The target is a DUF4240 domain-containing protein from Actinomycetes, possibly one domain of it.

Target sequence: MTEDEFWALLETCRPSAPDPEADHLAPALTDHLAEGPVPAVTGFAEQLSQALYRLDRREFGEELSADEFLYTRAAVVAAGRAEYERALADPARFRRYAAEYVWAEALLYVPDQAYERLTGETWDRATAHSYESYSHTEGWADVPEEQAAPTDGRADAPESGSDRRPPAPRR

Starting nanobody, numbered sequentially rather than by an antibody scheme: QVQLVESGGGLVRTGGSLRLSCAASGSITRIHRAKWYRQAPGLQREWIATIYSFGGTKYASSVEGRFTGSRENEETVYLYLNNLEPEDTAVYYCEVFDPRRFESYWGQGTQVTVSS

A model of the two together, with the target as the first chain:
């Protein structure tokens, strides 16, 4: 699945009514992907992980817990390509999703549910990039006033431990 | 089977307060989004509040400012009913959405009776 096909599929499955948490989008995507083939499911998961990974940066997630940041990133993806690109270019626009507590956890389960429907088996797979917050080390490095190579030690900013939400899709 | 258990209903006088609870048990490991409904005798079930997994809330205009939803933890949500009126007499239901399975589950309801 190409990047263009990923975004086109999201648009095709978009409900006509407002759906900021992907409550209708997620099952619609799952129904479509569950018709097969399996490479469409794995390709969707790959594109989703890349979209989440591009947002996994300090300027977007600095004040958020790991789970809150993941679910907020999913909401920006669920909003569609145009909104995703605007939020990616403008941290203030991303922060609106965080400030309004817009979470699209359901989107994160789409590949696993589609895979299970197609094959009857739980998906045991990896994408090229982790969904997990803070896994994009270059996005969390300290950057001096001059543009420098990524510095060691800042990408591991730990969650405070007060939010105990399960990680996305593998539970 | 998932079970939701609503509790905290009872008989109160006009102007009184109650706290309703919705607790998940069985195969649900957490409550994500929860909704509160009520059904008075002879009427249709009415949506009254939503408590989002992230802590945000929304209310029907009939209860806004009097009712407050909150989350105690991943397995329990509350609905605080304040300044109760006889018109609030109903069975109160909790509906929980599980985004991992795209399924909704309902409780059995808890009776609230407001006397004048």

All structures and outcomes here are computed, and none has been tested by experiment.

## Design 1: R33S and F102Y

Binder R33 forms a salt bridge with target D23, and binder F102 lies against target A26, P27, T30, A106 and Q113. What do R33S and F102Y do together?

They are predicted to weaken binding greatly, so the starting nanobody remains the reference. No reliable pose emerges. The lost charge, the added hydroxyl or both could be responsible.

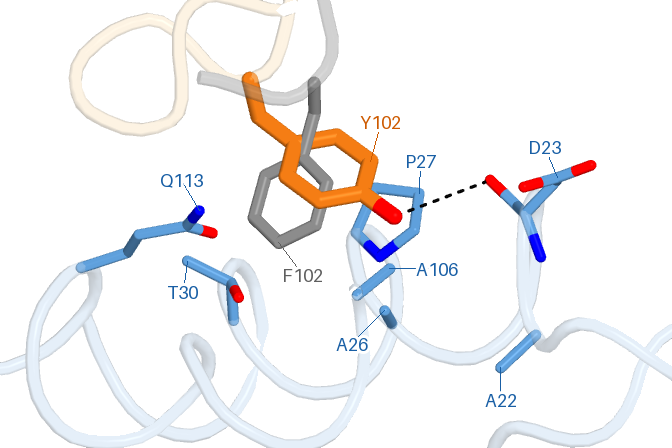
F102Y near target A26, P27 and A106, with the old side chain gray, the new orange and target residues blue. These views use one predicted model apiece and draw its polar contacts as dashes; the text goes by what most predictions agree on, which may be fewer bonds.

## Design 2: S53G

S53, in the binder's CDR2, has no consistent target contact. Does replacing it with glycine matter?

The design is predicted to bind better and becomes the reference. G53 only grazes target W103, but binder H32 now meets target E105, binder Y52 meets target Y101, and binder R100 hydrogen-bonds to target Y109. Glycine may let the loops settle differently.

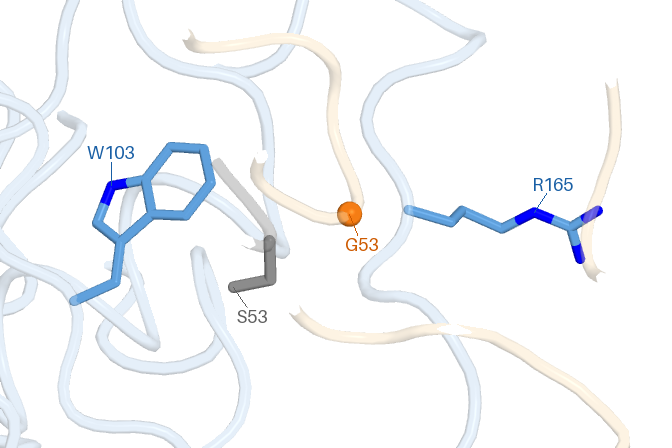
S53G with target W103 and R165.

## Design 3: G56W and F102H

Binder G56 brushes target Y101, while binder F102's contacts now include target Y109 and V110. How does G56W with F102H fare?

It scores far below the reference and cannot be placed confidently. Histidine may be too polar for this largely nonpolar patch, or tryptophan too bulky at 56.

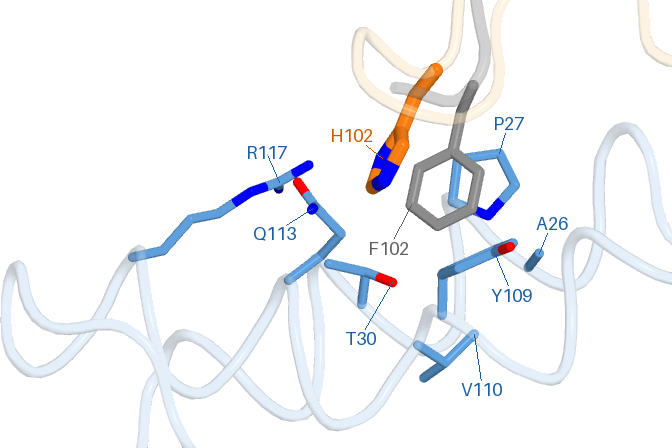
F102H laid onto the earlier pose, near target A26, P27 and V110.

## Design 4: F54H and R100S

Binder F54 rests on target D67, Y71 and W103. Binder R100 lies along target Y109 and hydrogen-bonds to it, with a backbone hydrogen bond to target Q113. What follows from F54H and R100S?

Predicted binding weakens, and the pose is uncertain. Serine probably cannot cover Y109, though histidine may also contribute.

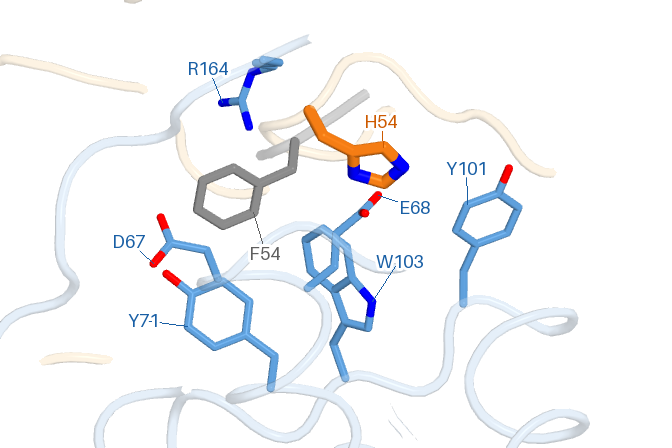
F54H near target D67, Y71 and W103.

## Design 5: R33L

R33, in the binder's CDR1, pairs with both E21 and D23 of the target. Can leucine stand in?

The design is predicted to bind much worse, with no dependable pose. Leucine cannot form salt bridges, suggesting that this acidic loop needs a positive partner.

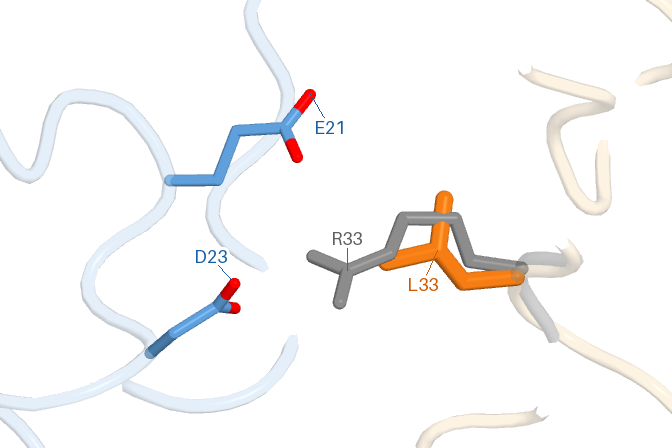
R33L laid onto the earlier pose, beside target E21 and D23.

## Design 6: F97L

F97, in the binder's CDR3, sits against target A106. What happens with leucine there?

The design falls far below the reference in score and lacks a trustworthy pose. Since leucine is also hydrophobic, the ring's size or flatness probably matters, perhaps for supporting the loop.

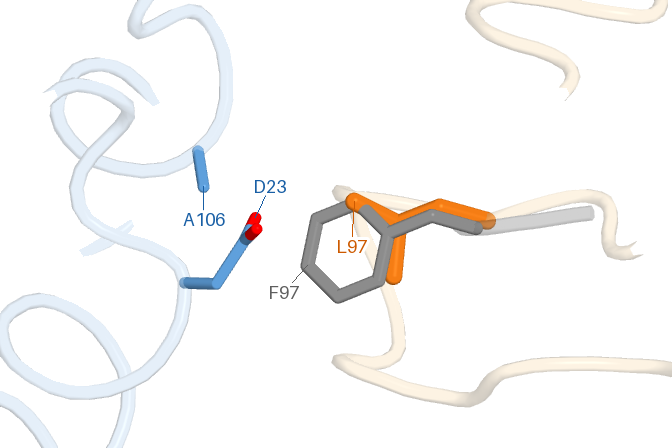
F97L with target D23 and A106.

## Design 7: T57E and F97Y

Binder T57 lightly touches target Y101, and binder F97 contacts target A106. What is the effect of T57E with F97Y?

The pair is predicted to strengthen binding, and both enter the reference. Each keeps its predecessor's contact. The pose shifts, and packing is lost between binder H32 and target E105 and between binder Y52 and target E21. These contacts do not explain the gain.

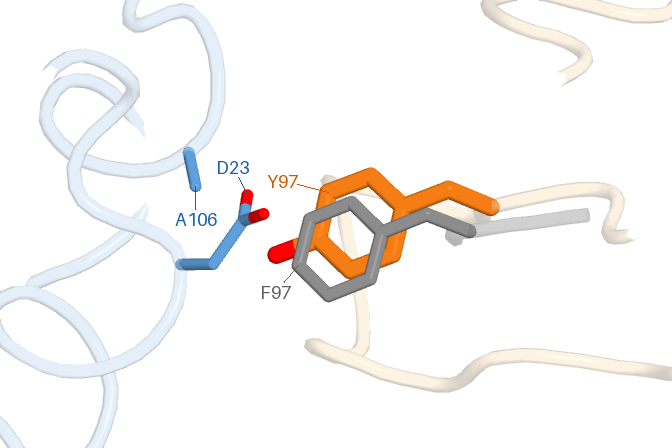
F97Y with target D23 and A106.

## Design 8: K35N and F54Y

Binder K35 skims target E21 and D23, and binder F54 now only grazes target D67. How do K35N and F54Y compare?

This design is predicted to bind worse. In a shifted pose, binder Y54 meets target W103, but binder N35 has no lasting contact. Removing a positive charge near the acidic loop is a plausible cause, though not an isolated one.

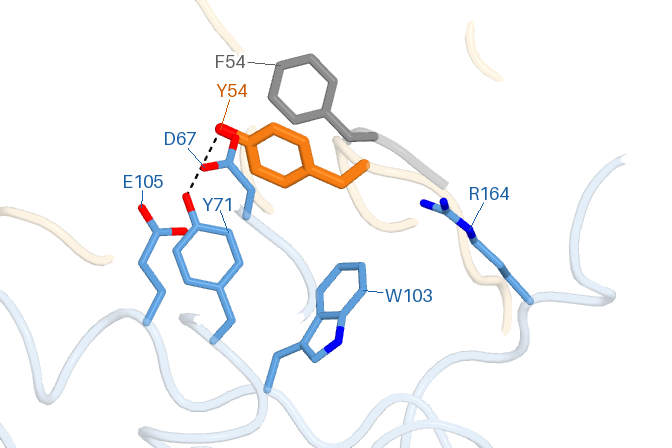
F54Y near target D67, Y71 and W103.

## Design 9: E57T

Binder E57 is at the edge of target Y101. What does restoring threonine do?

The design scores level with the reference, which stays. The pose moves and T57 makes no regular contact, so glutamate alone probably does not account for design 7's gain.

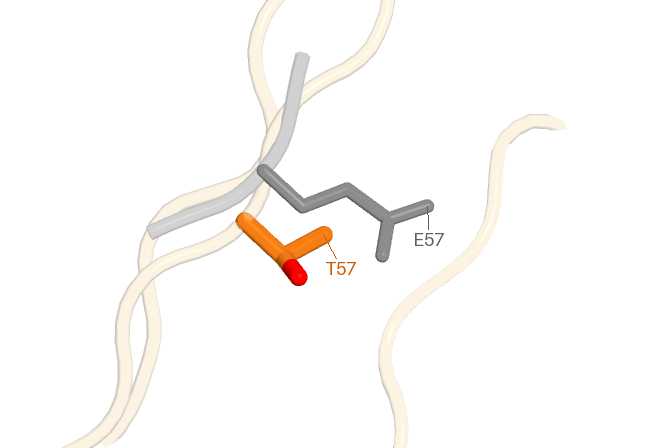
E57T, with no target residue close enough to draw.

## Design 10: F102V

Binder F102 nestles among target A26, P27, T30, A106, Y109, V110 and Q113. How does valine do here?

The replacement is predicted to weaken binding sharply, leaving the pose unresolved. Valine is nonpolar but probably too small to span these helical residues.

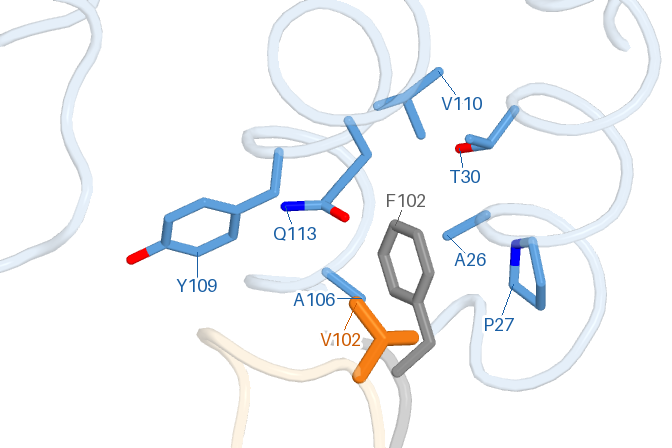
F102V laid onto the earlier pose, near target A26, A106 and V110.

## Design 11: Y52D and G56Y

Binder Y52 hydrogen-bonds to target E21 and leans on target W103, while binder G56 has no stable contact. Where do Y52D and G56Y lead?

The design scores below the reference. In the altered pose, D52 brushes target Y101 and Y56 lies against it. Binder K58 loses its contact with that tyrosine, and binder R33 its salt bridge to target D23. Aspartate may be repelled by target E21, but either replacement could be the cause.

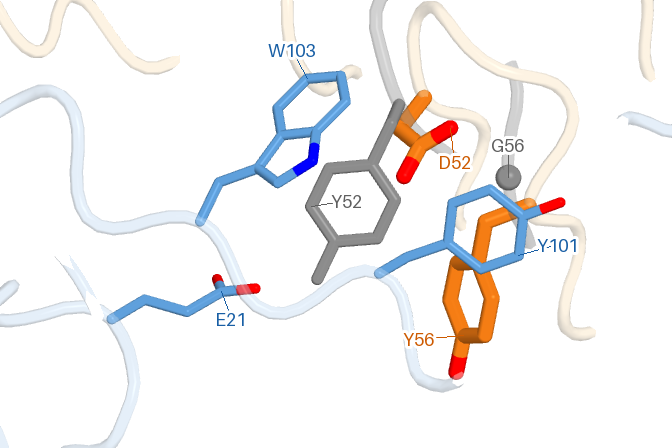
Y52D and G56Y with target E21, Y101 and W103.

## Design 12: R30E and Y97F

Binder R30 makes no consistent contact, and binder Y97 rests on target A106. What comes of R30E and Y97F?

Predicted binding hardly changes, and neither is kept. The pose shifts, E30 stays free of the target, and F97 contacts target D23 and A106. Either aromatic ring seems acceptable at 97, leaving design 7's gain unexplained.

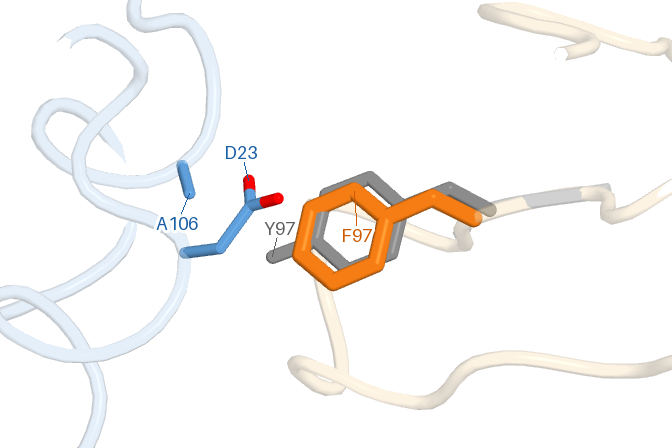
Y97F with target D23 and A106.

## Design 13: P99R and F102Q

Binder P99 sits on target E105 and A106, next to the patch that binder F102 fills. How are P99R and F102Q received?

Much worse binding is predicted, and no pose is convincing. Glutamine lacks a broad nonpolar face, and losing proline may also loosen CDR3.

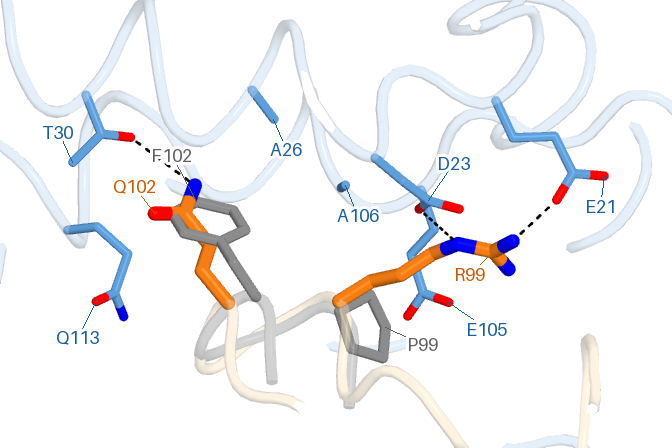
F102Q and P99R near target A26, T30, E105 and A106.

## Design 14: Y52V and R100W

Binder Y52 contacts target E21 and W103, and binder R100 contacts target Y109 and Q113. What do Y52V and R100W bring?

The design scores above the reference and replaces it. V52 keeps only the W103 contact. W100 spreads over target Y109, D112 and Q113, retaining the backbone hydrogen bond. As the pose shifts, binder Y97 gains target D23 and binder F102 loses target Y109. Tryptophan's broad ring may suit this helix, though valine could share the credit.

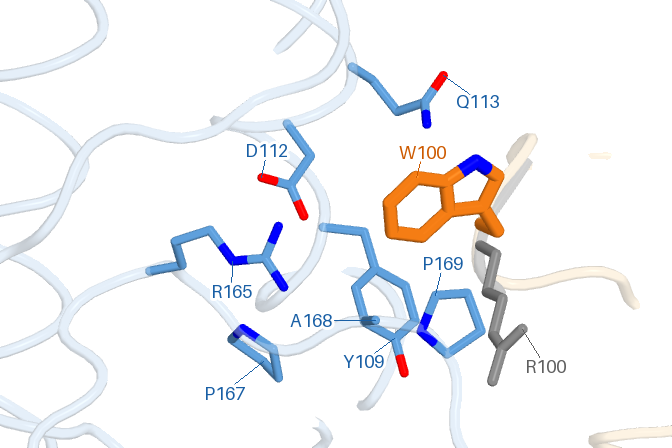
R100W beside target Y109, D112 and Q113.

## Design 15: T50K

T50, in the binder's CDR2, has no persistent target contact. What changes with lysine?

Binding is predicted to strengthen, making this the reference. K50 forms a salt bridge with target E21 and hydrogen-bonds to the backbone of target E100 and Y101. Its reach and charge likely tie these loops to the binder.

The pose also moves. Binder R33 now packs against target E21, binder V52 meets target Y101, and binder K58 pairs with target E100, while binder F54 leaves target D67, E68 and Y71.

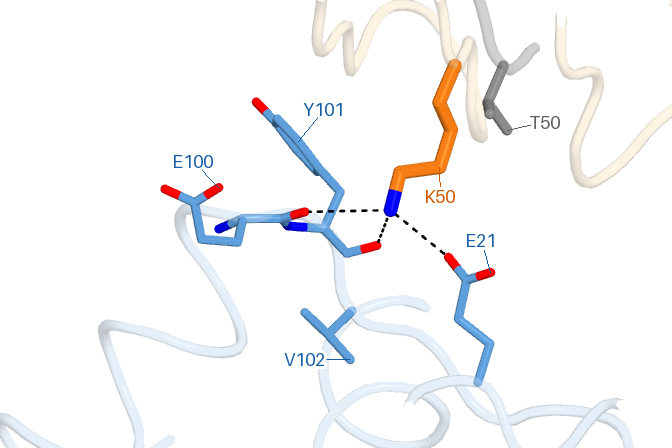
T50K with target E21, E100, Y101 and V102.

## Design 16: F54Y and E57F

Binder F54 now lies on target E159, and binder E57 grazes target Y101. Do F54Y and E57F make a difference?

The design scores about the same and is not adopted. Y54 has no steady partner and F57 still only grazes Y101, suggesting both positions are peripheral.

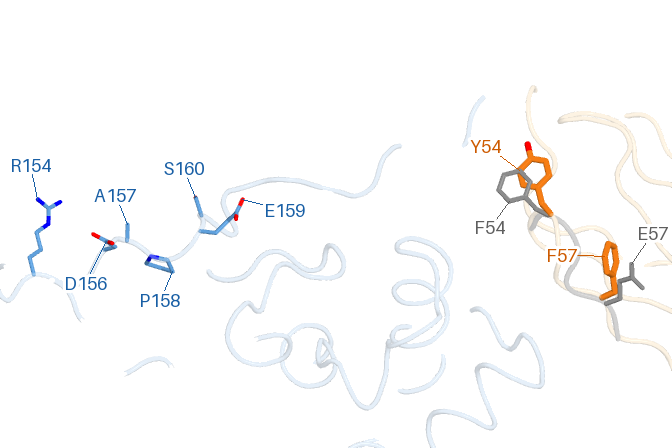
F54Y and E57F near target P158, E159 and S160.

## Design 17: G53S and F54E

Binder G53 brushes target W103, and binder F54 contacts target E159. What results from G53S with F54E?

Predicted binding is essentially unchanged, and the reference stays. S53 still brushes W103. E54 meets target E68 and W103, perhaps offsetting repulsion from target D67 and E68. Glycine at 53 appears dispensable in this combination.

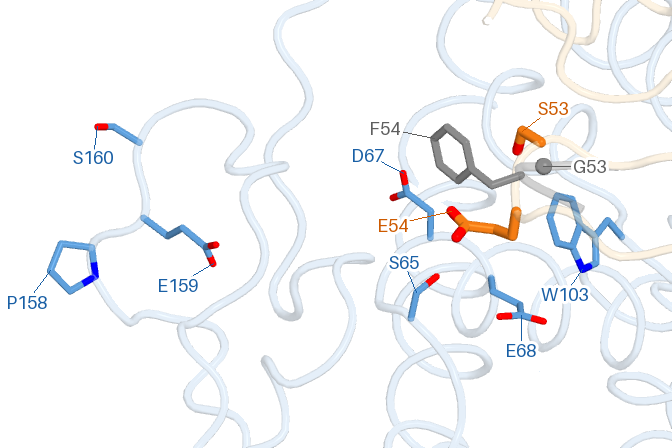
F54E and G53S near target D67, E68 and W103.

## Design 18: R33K

Binder R33 lies against target E21 and forms salt bridges with it and target D23. Is lysine equivalent?

It is predicted to bind worse and is dropped. K33 keeps the salt bridges but loses the packing on E21, while binder F54 gains target D67, E68 and W103. Arginine's flat end group seems to offer more than charge.

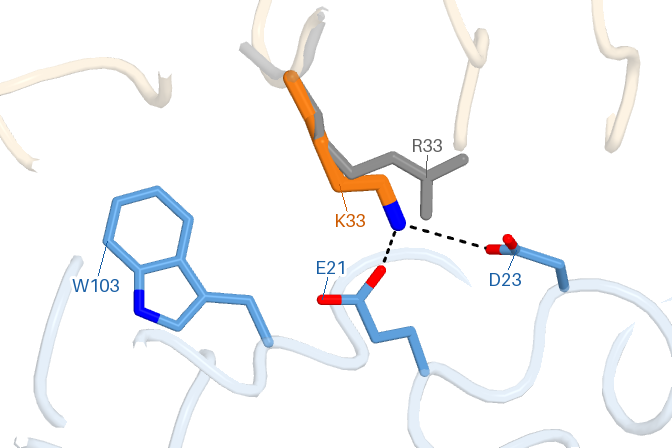
R33K with target E21, D23 and W103.

## What the predictions favor

Design 15 is the best overall, carrying T50K, Y52V, S53G, T57E, F97Y and R100W. It is predicted to bind far better than the start, with a confidently modelled interface.

Final nanobody: QVQLVESGGGLVRTGGSLRLSCAASGSITRIHRAKWYRQAPGLQREWIAKIVGFGGEKYASSVEGRFTGSRENEETVYLYLNNLEPEDTAVYYCEVYDPWRFESYWGQGTQVTVSS

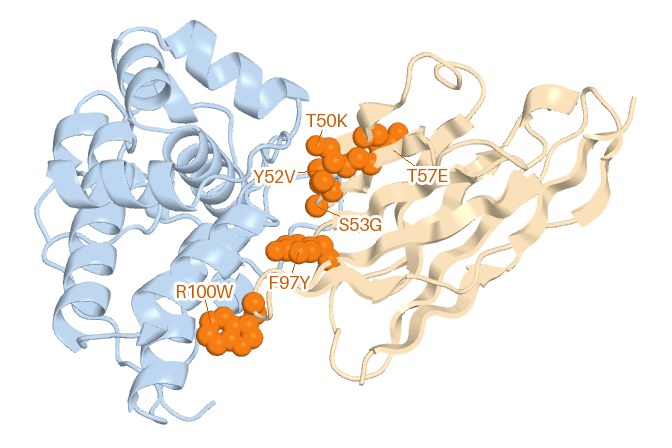
The final complex, with the target pale blue, the binder pale orange and changed side chains as orange spheres.

The predictions favor positive side chains around the target's acidic loops. Arginine at binder 33 pairs with target E21 and D23, lysines at binder 35 and 50 also meet E21, and lysine at binder 58 meets target E100.

Against the target's helices, they favor rings in the binder's CDR3: phenylalanine at 102, phenylalanine or tyrosine at 97, and, on less direct evidence, proline at 99 and tryptophan at 100. Valine at binder 52 suffices against target Y101 and W103, while binder positions 30, 54 and 57 appear more tolerant.

The clearest replacements to avoid are leucine or lysine at 33, leucine at 97 and valine at 102. More polar residues at 102, asparagine at 35, aspartate at 52 and serine at 100 also look unfavorable, though each appears only alongside another replacement.